The target was the bacterial regulatory protein RecX.

Target sequence: MATDLYSRLMNYAFNALSRRALTEFEMRDKLLKRYAKIQGSSGSTSELSVDQDIIADVCSRLRELNLINDEKYLENFISTKTNLQAIGKFGVFNKLRGKGISKEIFDRVWESSDISESAILDRACEDFERKKGAINGSQKQKERLMRYLAARGLPPALIYKKIREGLQEE

Starting minibinder sequence: MSEKLKELIEELRELLKSEDPENKEKVKEKLKEIKEELGDYILTFAKVKNPSGEKVIAVAVFDKETGRQIPLGQMTLEQFKDYQ

Predicted starting complex, target first:
Amino acid sequence: MATDLYSRLMNYAFNALSRRALTEFEMRDKLLKRYAKIQGSSGSTSELSVDQDIIADVCSRLRELNLINDEKYLENFISTKTNLQAIGKFGVFNKLRGKGISKEIFDRVWESSDISESAILDRACEDFERKKGAINGSQKQKERLMRYLAARGLPPALIYKKIREGLQEE
Amino acid sequence: MSEKLKELIEELRELLKSEDPENKEKVKEKLKEIKEELGDYILTFAKVKNPSGEKVIAVAVFDKETGRQIPLGQMTLEQFKDYQ
Repeated sequence: MATDLYSRLMNYAFNALSRRALTEFEMRDKLLKRYAKIQGSSGSTSELSVDQDIIADVCSRLRELNLINDEKYLENFISTKTNLQAIGKFGVFNKLRGKGISKEIFDRVWESSDISESAILDRACEDFERKKGAINGSQKQKERLMRYLAARGLPPALIYKKIREGLQEE
Repeated sequence: MSEKLKELIEELRELLKSEDPENKEKVKEKLKEIKEELGDYILTFAKVKNPSGEKVIAVAVFDKETGRQIPLGQMTLEQFKDYQ
């Protein structure tokens, strides 16, 4: 019984990972829900207690195999959001909502990544021009750019500096 | 599980942890040795995504009698193609 349950949970974990990478929290959440479904189908309705040891054992094995690793997940997530989508630090952290990543871990990995938010802002401005038309310094376009950059989670101080300098490139 | 198979599994686990490119042939030979010692166990391979989002092959030994998986590690798609 317990051995069969471990393997069913492990197989479920592999199927989930076949679709996308997961954080440890996401994996634990999926395993918890699957566990409840398996135990509910056995006809035992009086006690839906979760065997935390078996879920911890599955997650421990996945960590040993490097199939889950929050730090590696973060490195890739940060790289993708900043390089491909020009999203600033606060925007990236907001997109981690519900994935169980603490601010402390996020800040540590972010700092070790040597990211320049000024460089991200410059790329976002280039993206804006490609999508919305050339920036000519009009007040209307400055307001549109400001909203665009704020939506990407870029620091207000950098946004104001860029707008005040009239889009002069260095 | 035989003691020989246990030893081979631990050796493969250590090889799969290494990022030494010369381990490619050692992994292939170890898988062949394991395959000869499986008995009622089955060697399984599953395509998954690692934490970096890359497609890899999860390698495990499956015990048909108890239904238990014994995960061994991951290998690249290239390593898997070379093994096949």

Nothing was tested at the bench, so every structure and every effect on binding described here is a prediction.

The first variant changed binder Lys49 to Phe and was predicted to stabilize the complex. The lysine, on the first strand, had formed a backbone-to-backbone hydrogen bond with target Leu17 and rested against Arg19 and Arg20. Phenylalanine kept these contacts and also reached target Ser18 and Ala21. A nonpolar side chain probably suited this spot better than a positive charge beside the arginines. The variant became the template, the design on which further mutations were made.

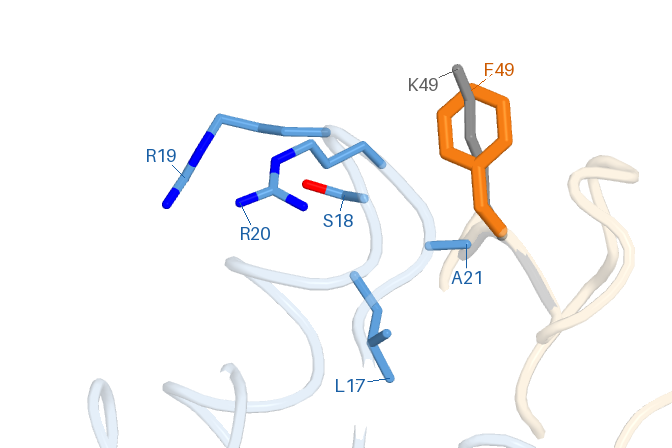
Binder Lys49 to Phe beside target Leu17 through Ala21, with the old side chain in gray, the new one in orange and target residues in blue. Throughout, dashed lines are the polar contacts of just the one model drawn; a bond that most other predictions lack is treated as absent in the text.

Mutating Leu72 to Gln, on the binder's third strand, left predicted binding about the same. Leucine had only grazed target Leu65, whereas glutamine hydrogen-bonded to target Arg61. Elsewhere, binder Arg68 met target Tyr6 and the backbone of binder Pro71 bonded to Arg61, while binder Val48 lost contact with target Ser18. The new bonds brought no clear benefit, and the template kept Leu72.

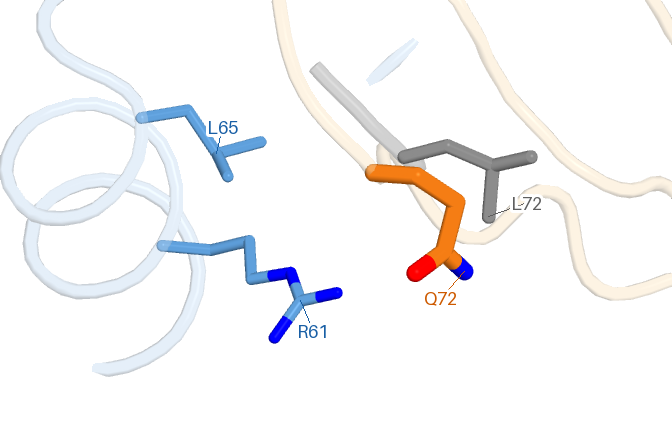
Binder Leu72 to Gln, with target Arg61 and Leu65.

Arg13 to Ala and Ser52 to Glu, made together in the binder, were favored by the calculation. Arg13, on the first helix, had held a positive charge close to target Arg61, and alanine made no lasting contact there. Ser52, in a loop, had only brushed target Lys72 and Asn76. Glutamate lay against Lys72, formed a salt bridge with it and made a backbone hydrogen bond to Asn76. Binder Pro71 also gained a backbone bond to target Arg61. Relieving a repulsion and adding an attraction may both have helped, but their shares could not be separated. Both mutations entered the template.

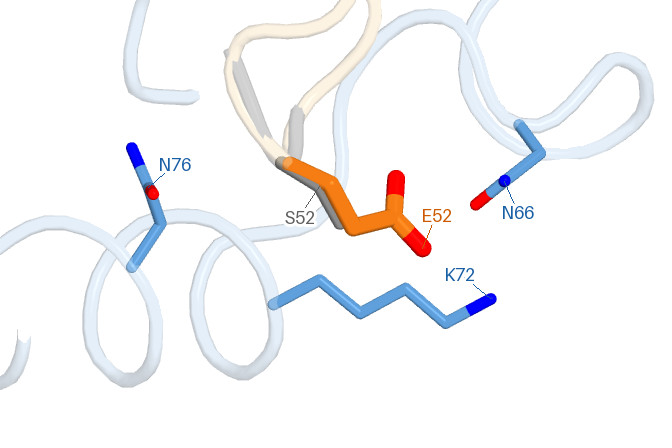
Binder Ser52 to Glu, with target Asn66, Lys72 and Asn76.

Combining binder Phe49 to Glu with Glu52 to Asp gave a far poorer predicted binder. The variant could not be placed reliably on the target, so its contacts were unknown. A charge at position 49 may have spoiled the nonpolar contact along target Ser18 through Ala21, and the shorter aspartate may have struggled to reach target Lys72. Either could have been responsible, and neither was kept.

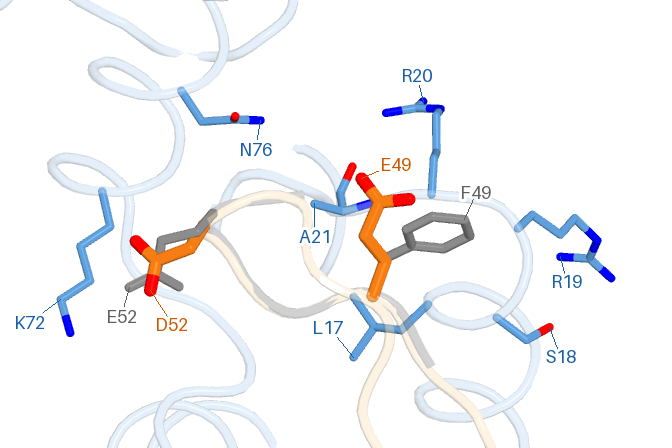
Binder Phe49 to Glu and Glu52 to Asp, with target Leu17 through Ala21, Lys72 and Asn76.

Binder Phe49 to Leu was expected to make little difference. Leucine preserved the backbone bond to target Leu17 and the contact with Arg20, but gave up Ser18, Arg19 and Ala21. A salt bridge between binder Arg68 and target Asp4 also disappeared. This suggested that nonpolar character mattered more at position 49 than the ring's wider reach. Phe49 stayed in the template.

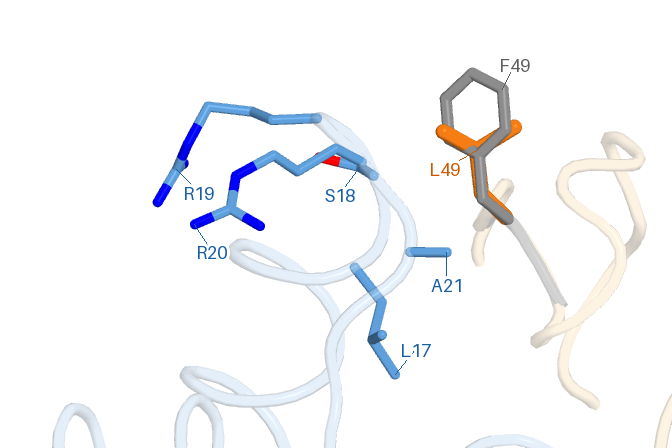
Binder Phe49 to Leu, alongside target Leu17 through Ala21.

A variant carrying binder Val56 to Tyr and Gln69 to Met was predicted to diminish binding. Position 56, on the second strand, had no persistent target contact with either side chain. Gln69, on the third strand, had made a backbone hydrogen bond to target Ser7, hydrogen-bonded to Asn11 and leaned on Phe14. Methionine kept the Ser7 bond and lay against target Met10, Asn11 and Phe14, without the Asn11 bond. This variant alone could not show which mutation was costly, and the pair was dropped.

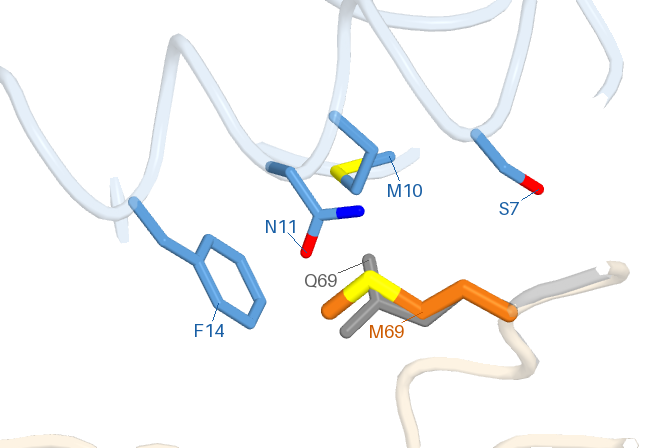
Binder Gln69 to Met, with target Ser7, Met10, Asn11 and Phe14.

Two mutations in binder loops, Pro51 to Trp and Glu65 to Trp, were together strongly disfavored. Pro51 had nestled against the target loop from Asn66 to Asn69, while Glu65 had scarcely reached target Met1. No trustworthy arrangement of the complex emerged with the tryptophans. Bulk at the closely fitted proline site seemed the likelier problem, though the pair could not establish that. The template was unchanged.

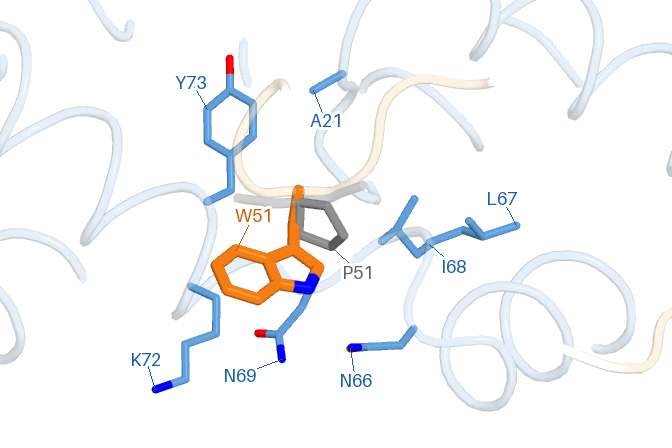
Binder Pro51 to Trp, with target Ala21, Asn66 through Asn69, Lys72 and Tyr73.

Changing binder Val48 to Gln was predicted to destabilize the complex severely. Valine, on the first strand, had sat against the hydrophobic side chains of target Phe14 and Leu17. The variant's position on the target was uncertain, but a longer, polar side chain was plausibly a poor match for a patch offering its amide little to bond with. Val48 was retained.

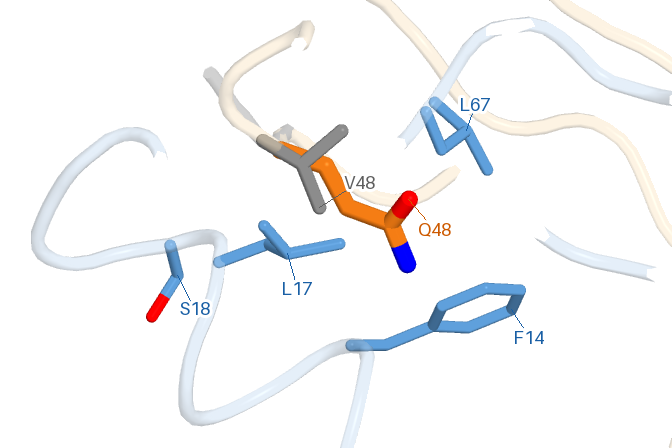
Binder Val48 to Gln, laid onto the template's pose, with target Phe14, Leu17, Ser18 and Leu67.

Gly67 to Leu, on the binder's third strand, was expected to hurt. Glycine had made a backbone hydrogen bond to target Ser7. Leucine lost it and instead touched Met1, Ala2 and Thr3 at the target's N-terminus. Contact with a probably mobile chain end seemed a poor exchange for that bond, and glycine stayed.

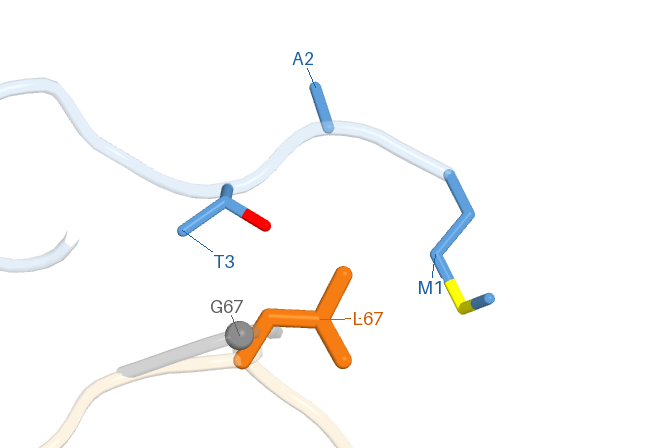
Binder Gly67 to Leu, with target Met1, Ala2 and Thr3.

With Gly73 mutated to Ile on the same strand, the design was a much poorer predicted binder. Both residues only skimmed target Leu65, so the contacts did not explain the loss. One possibility was that a bulky, branched residue strained the binder's own fold. The mutation was discarded.

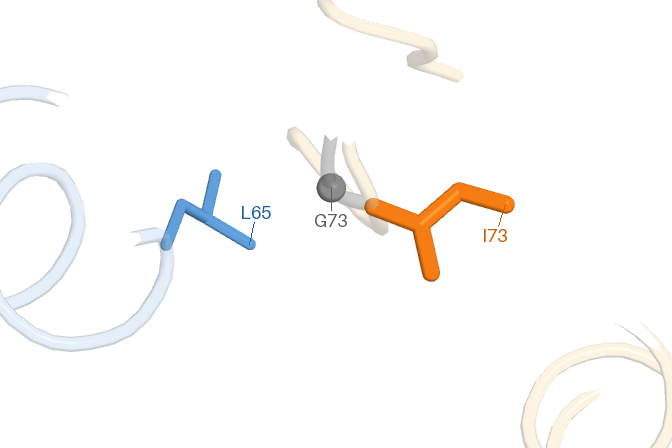
Binder Gly73 to Ile, near target Leu65.

Binder Pro51 to Tyr, paired with Pro71 to Ile, was predicted to diminish binding sharply. In the template, Pro71 on the third strand had rested on target Met10, Phe14 and Leu65, with its backbone bonded to Arg61. The variant yielded no dependable binding geometry. An aromatic ring at position 51 may have crowded the target loop at Asn66 through Asn69, although the isoleucine could have contributed too. Both prolines remained.

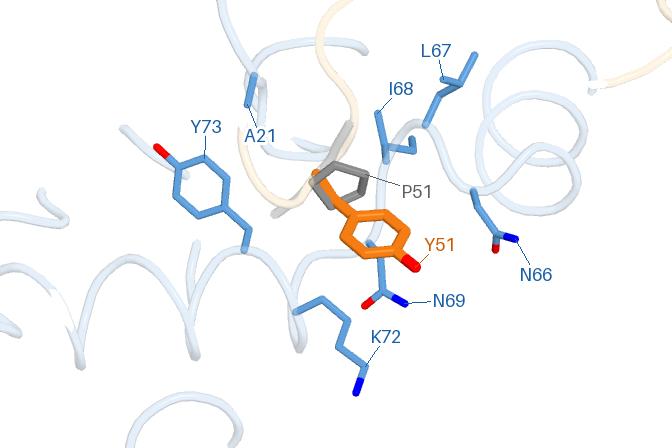
Binder Pro51 to Tyr, with target Ala21, Asn66 through Asn69, Lys72 and Tyr73.

On its own, binder Pro51 to Trp was heavily disfavored by the calculation. The proline's close fit against target Asn66 through Asn69 gave way to a complex that could not be modelled with confidence. This mutation was therefore enough to cause a large predicted loss without any change at binder position 65. Proline probably suited the site by being compact and by stiffening the binder loop, and the template kept it.

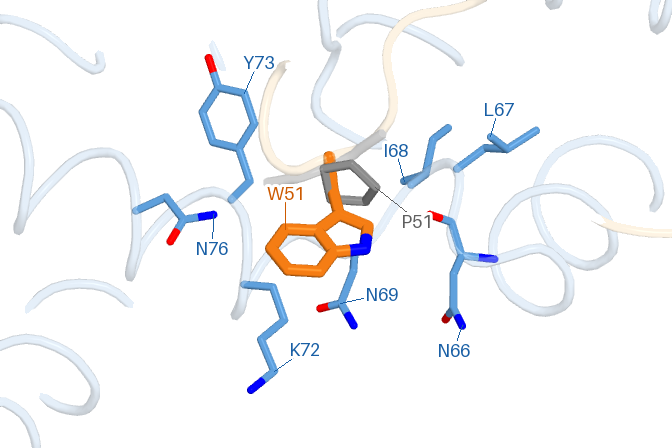
Binder Pro51 to Trp, with target Asn66 through Asn69, Lys72, Tyr73 and Asn76.

Replacing binder Pro71 with Met was predicted to destabilize the complex. Methionine touched the same target residues, Met10, Phe14 and Leu65, and preserved the backbone bond to Arg61, so the contacts offered no explanation. Proline's rigid ring may have held the backbone in a useful shape. The mutation was not carried forward.

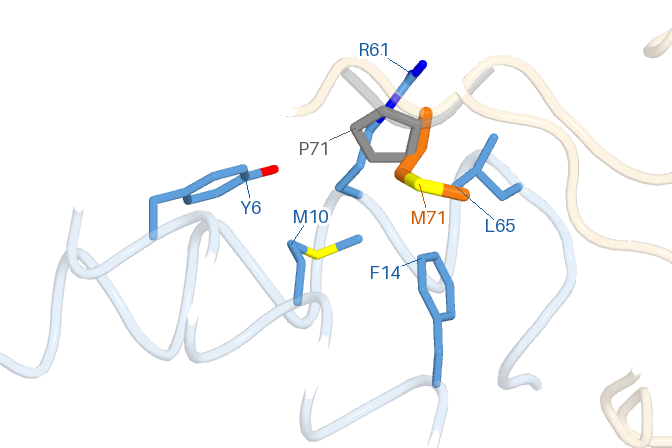
Binder Pro71 to Met, with target Tyr6, Met10, Phe14, Arg61 and Leu65.

Binder Gln69 to Met, this time alone, was predicted to boost binding. Methionine kept the backbone bond to target Ser7 and the contact with Phe14, and it also settled against Ser7 and Met10. The hydrogen bond to target Asn11 was lost, as was the salt bridge from binder Arg68 to target Asp4. Covering the hydrophobic face of this target helix apparently outweighed both. The earlier loss with the double mutation thus pointed to Val56 to Tyr, by itself or in combination. Met69 joined the template.

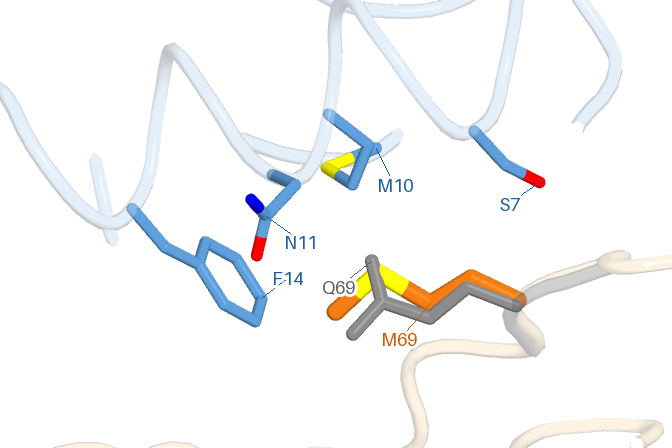
Binder Gln69 to Met, beside target Ser7, Met10, Asn11 and Phe14.

Binder Leu72 to Ile was roughly neutral in the calculation. Each side chain made only glancing contact with target Arg61 and Leu65. Together with the glutamine result, this suggested a tolerant position at the edge of the interface. Leu72 was left in place.

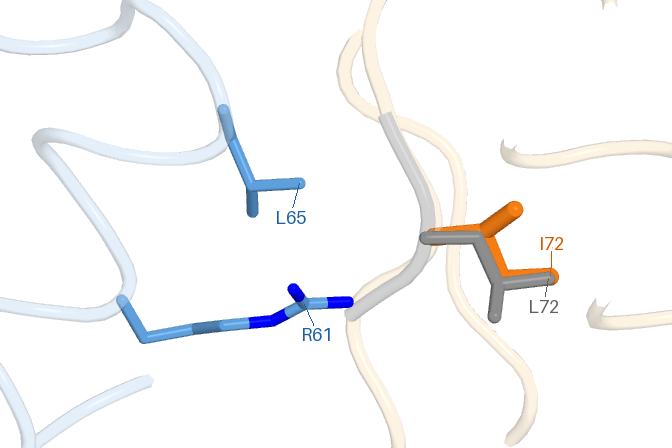
Binder Leu72 to Ile, with target Arg61 and Leu65.

The best design overall carried Arg13 to Ala, Lys49 to Phe, Ser52 to Glu and Gln69 to Met. It was a far better predicted binder than the starting design, and its interface was modelled with confidence.

Final sequence: MSEKLKELIEELAELLKSEDPENKEKVKEKLKEIKEELGDYILTFAKVFNPEGEKVIAVAVFDKETGRMIPLGQMTLEQFKDYQ

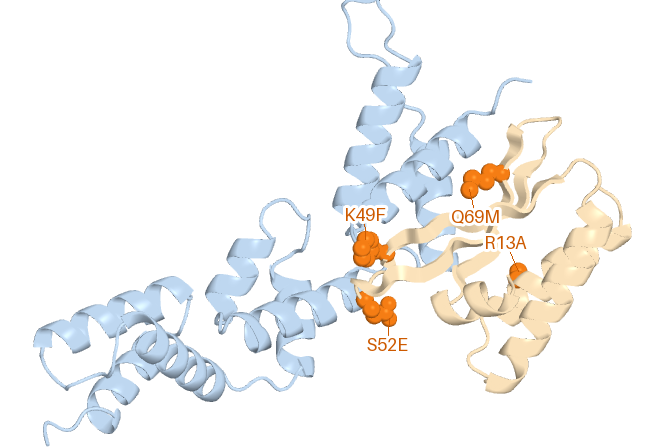
The whole final complex, with the target in pale blue, the binder in pale orange and the side chains that differ from the start as orange spheres.

The predictions favored a binder that laid nonpolar side chains along the target helix bearing Met10, Phe14 and Leu17. Binder Val48, Ala58, Met69 and Pro71 covered that surface, while Phe49, or leucine about equally well, bonded to the Leu17 backbone and met target Arg20. Compact Pro51 fitted the target loop at Asn66 through Asn69. Hydrogen bonds tied the backbones of binder Gly67 and Met69 to target Ser7, and binder Gln74, which was never varied, to the backbone of target Leu65 and Asn66. Glutamate at binder position 52, facing target Lys72, was favored jointly with removal of the positive charge at position 13, near target Arg61.

The predictions argued against a bulky aromatic at binder position 51, polar glutamine at 48, large aliphatic residues in place of Gly67 or Gly73, and methionine in place of Pro71. They also disfavored Glu49 combined with Asp52, and Tyr56 alongside Met69.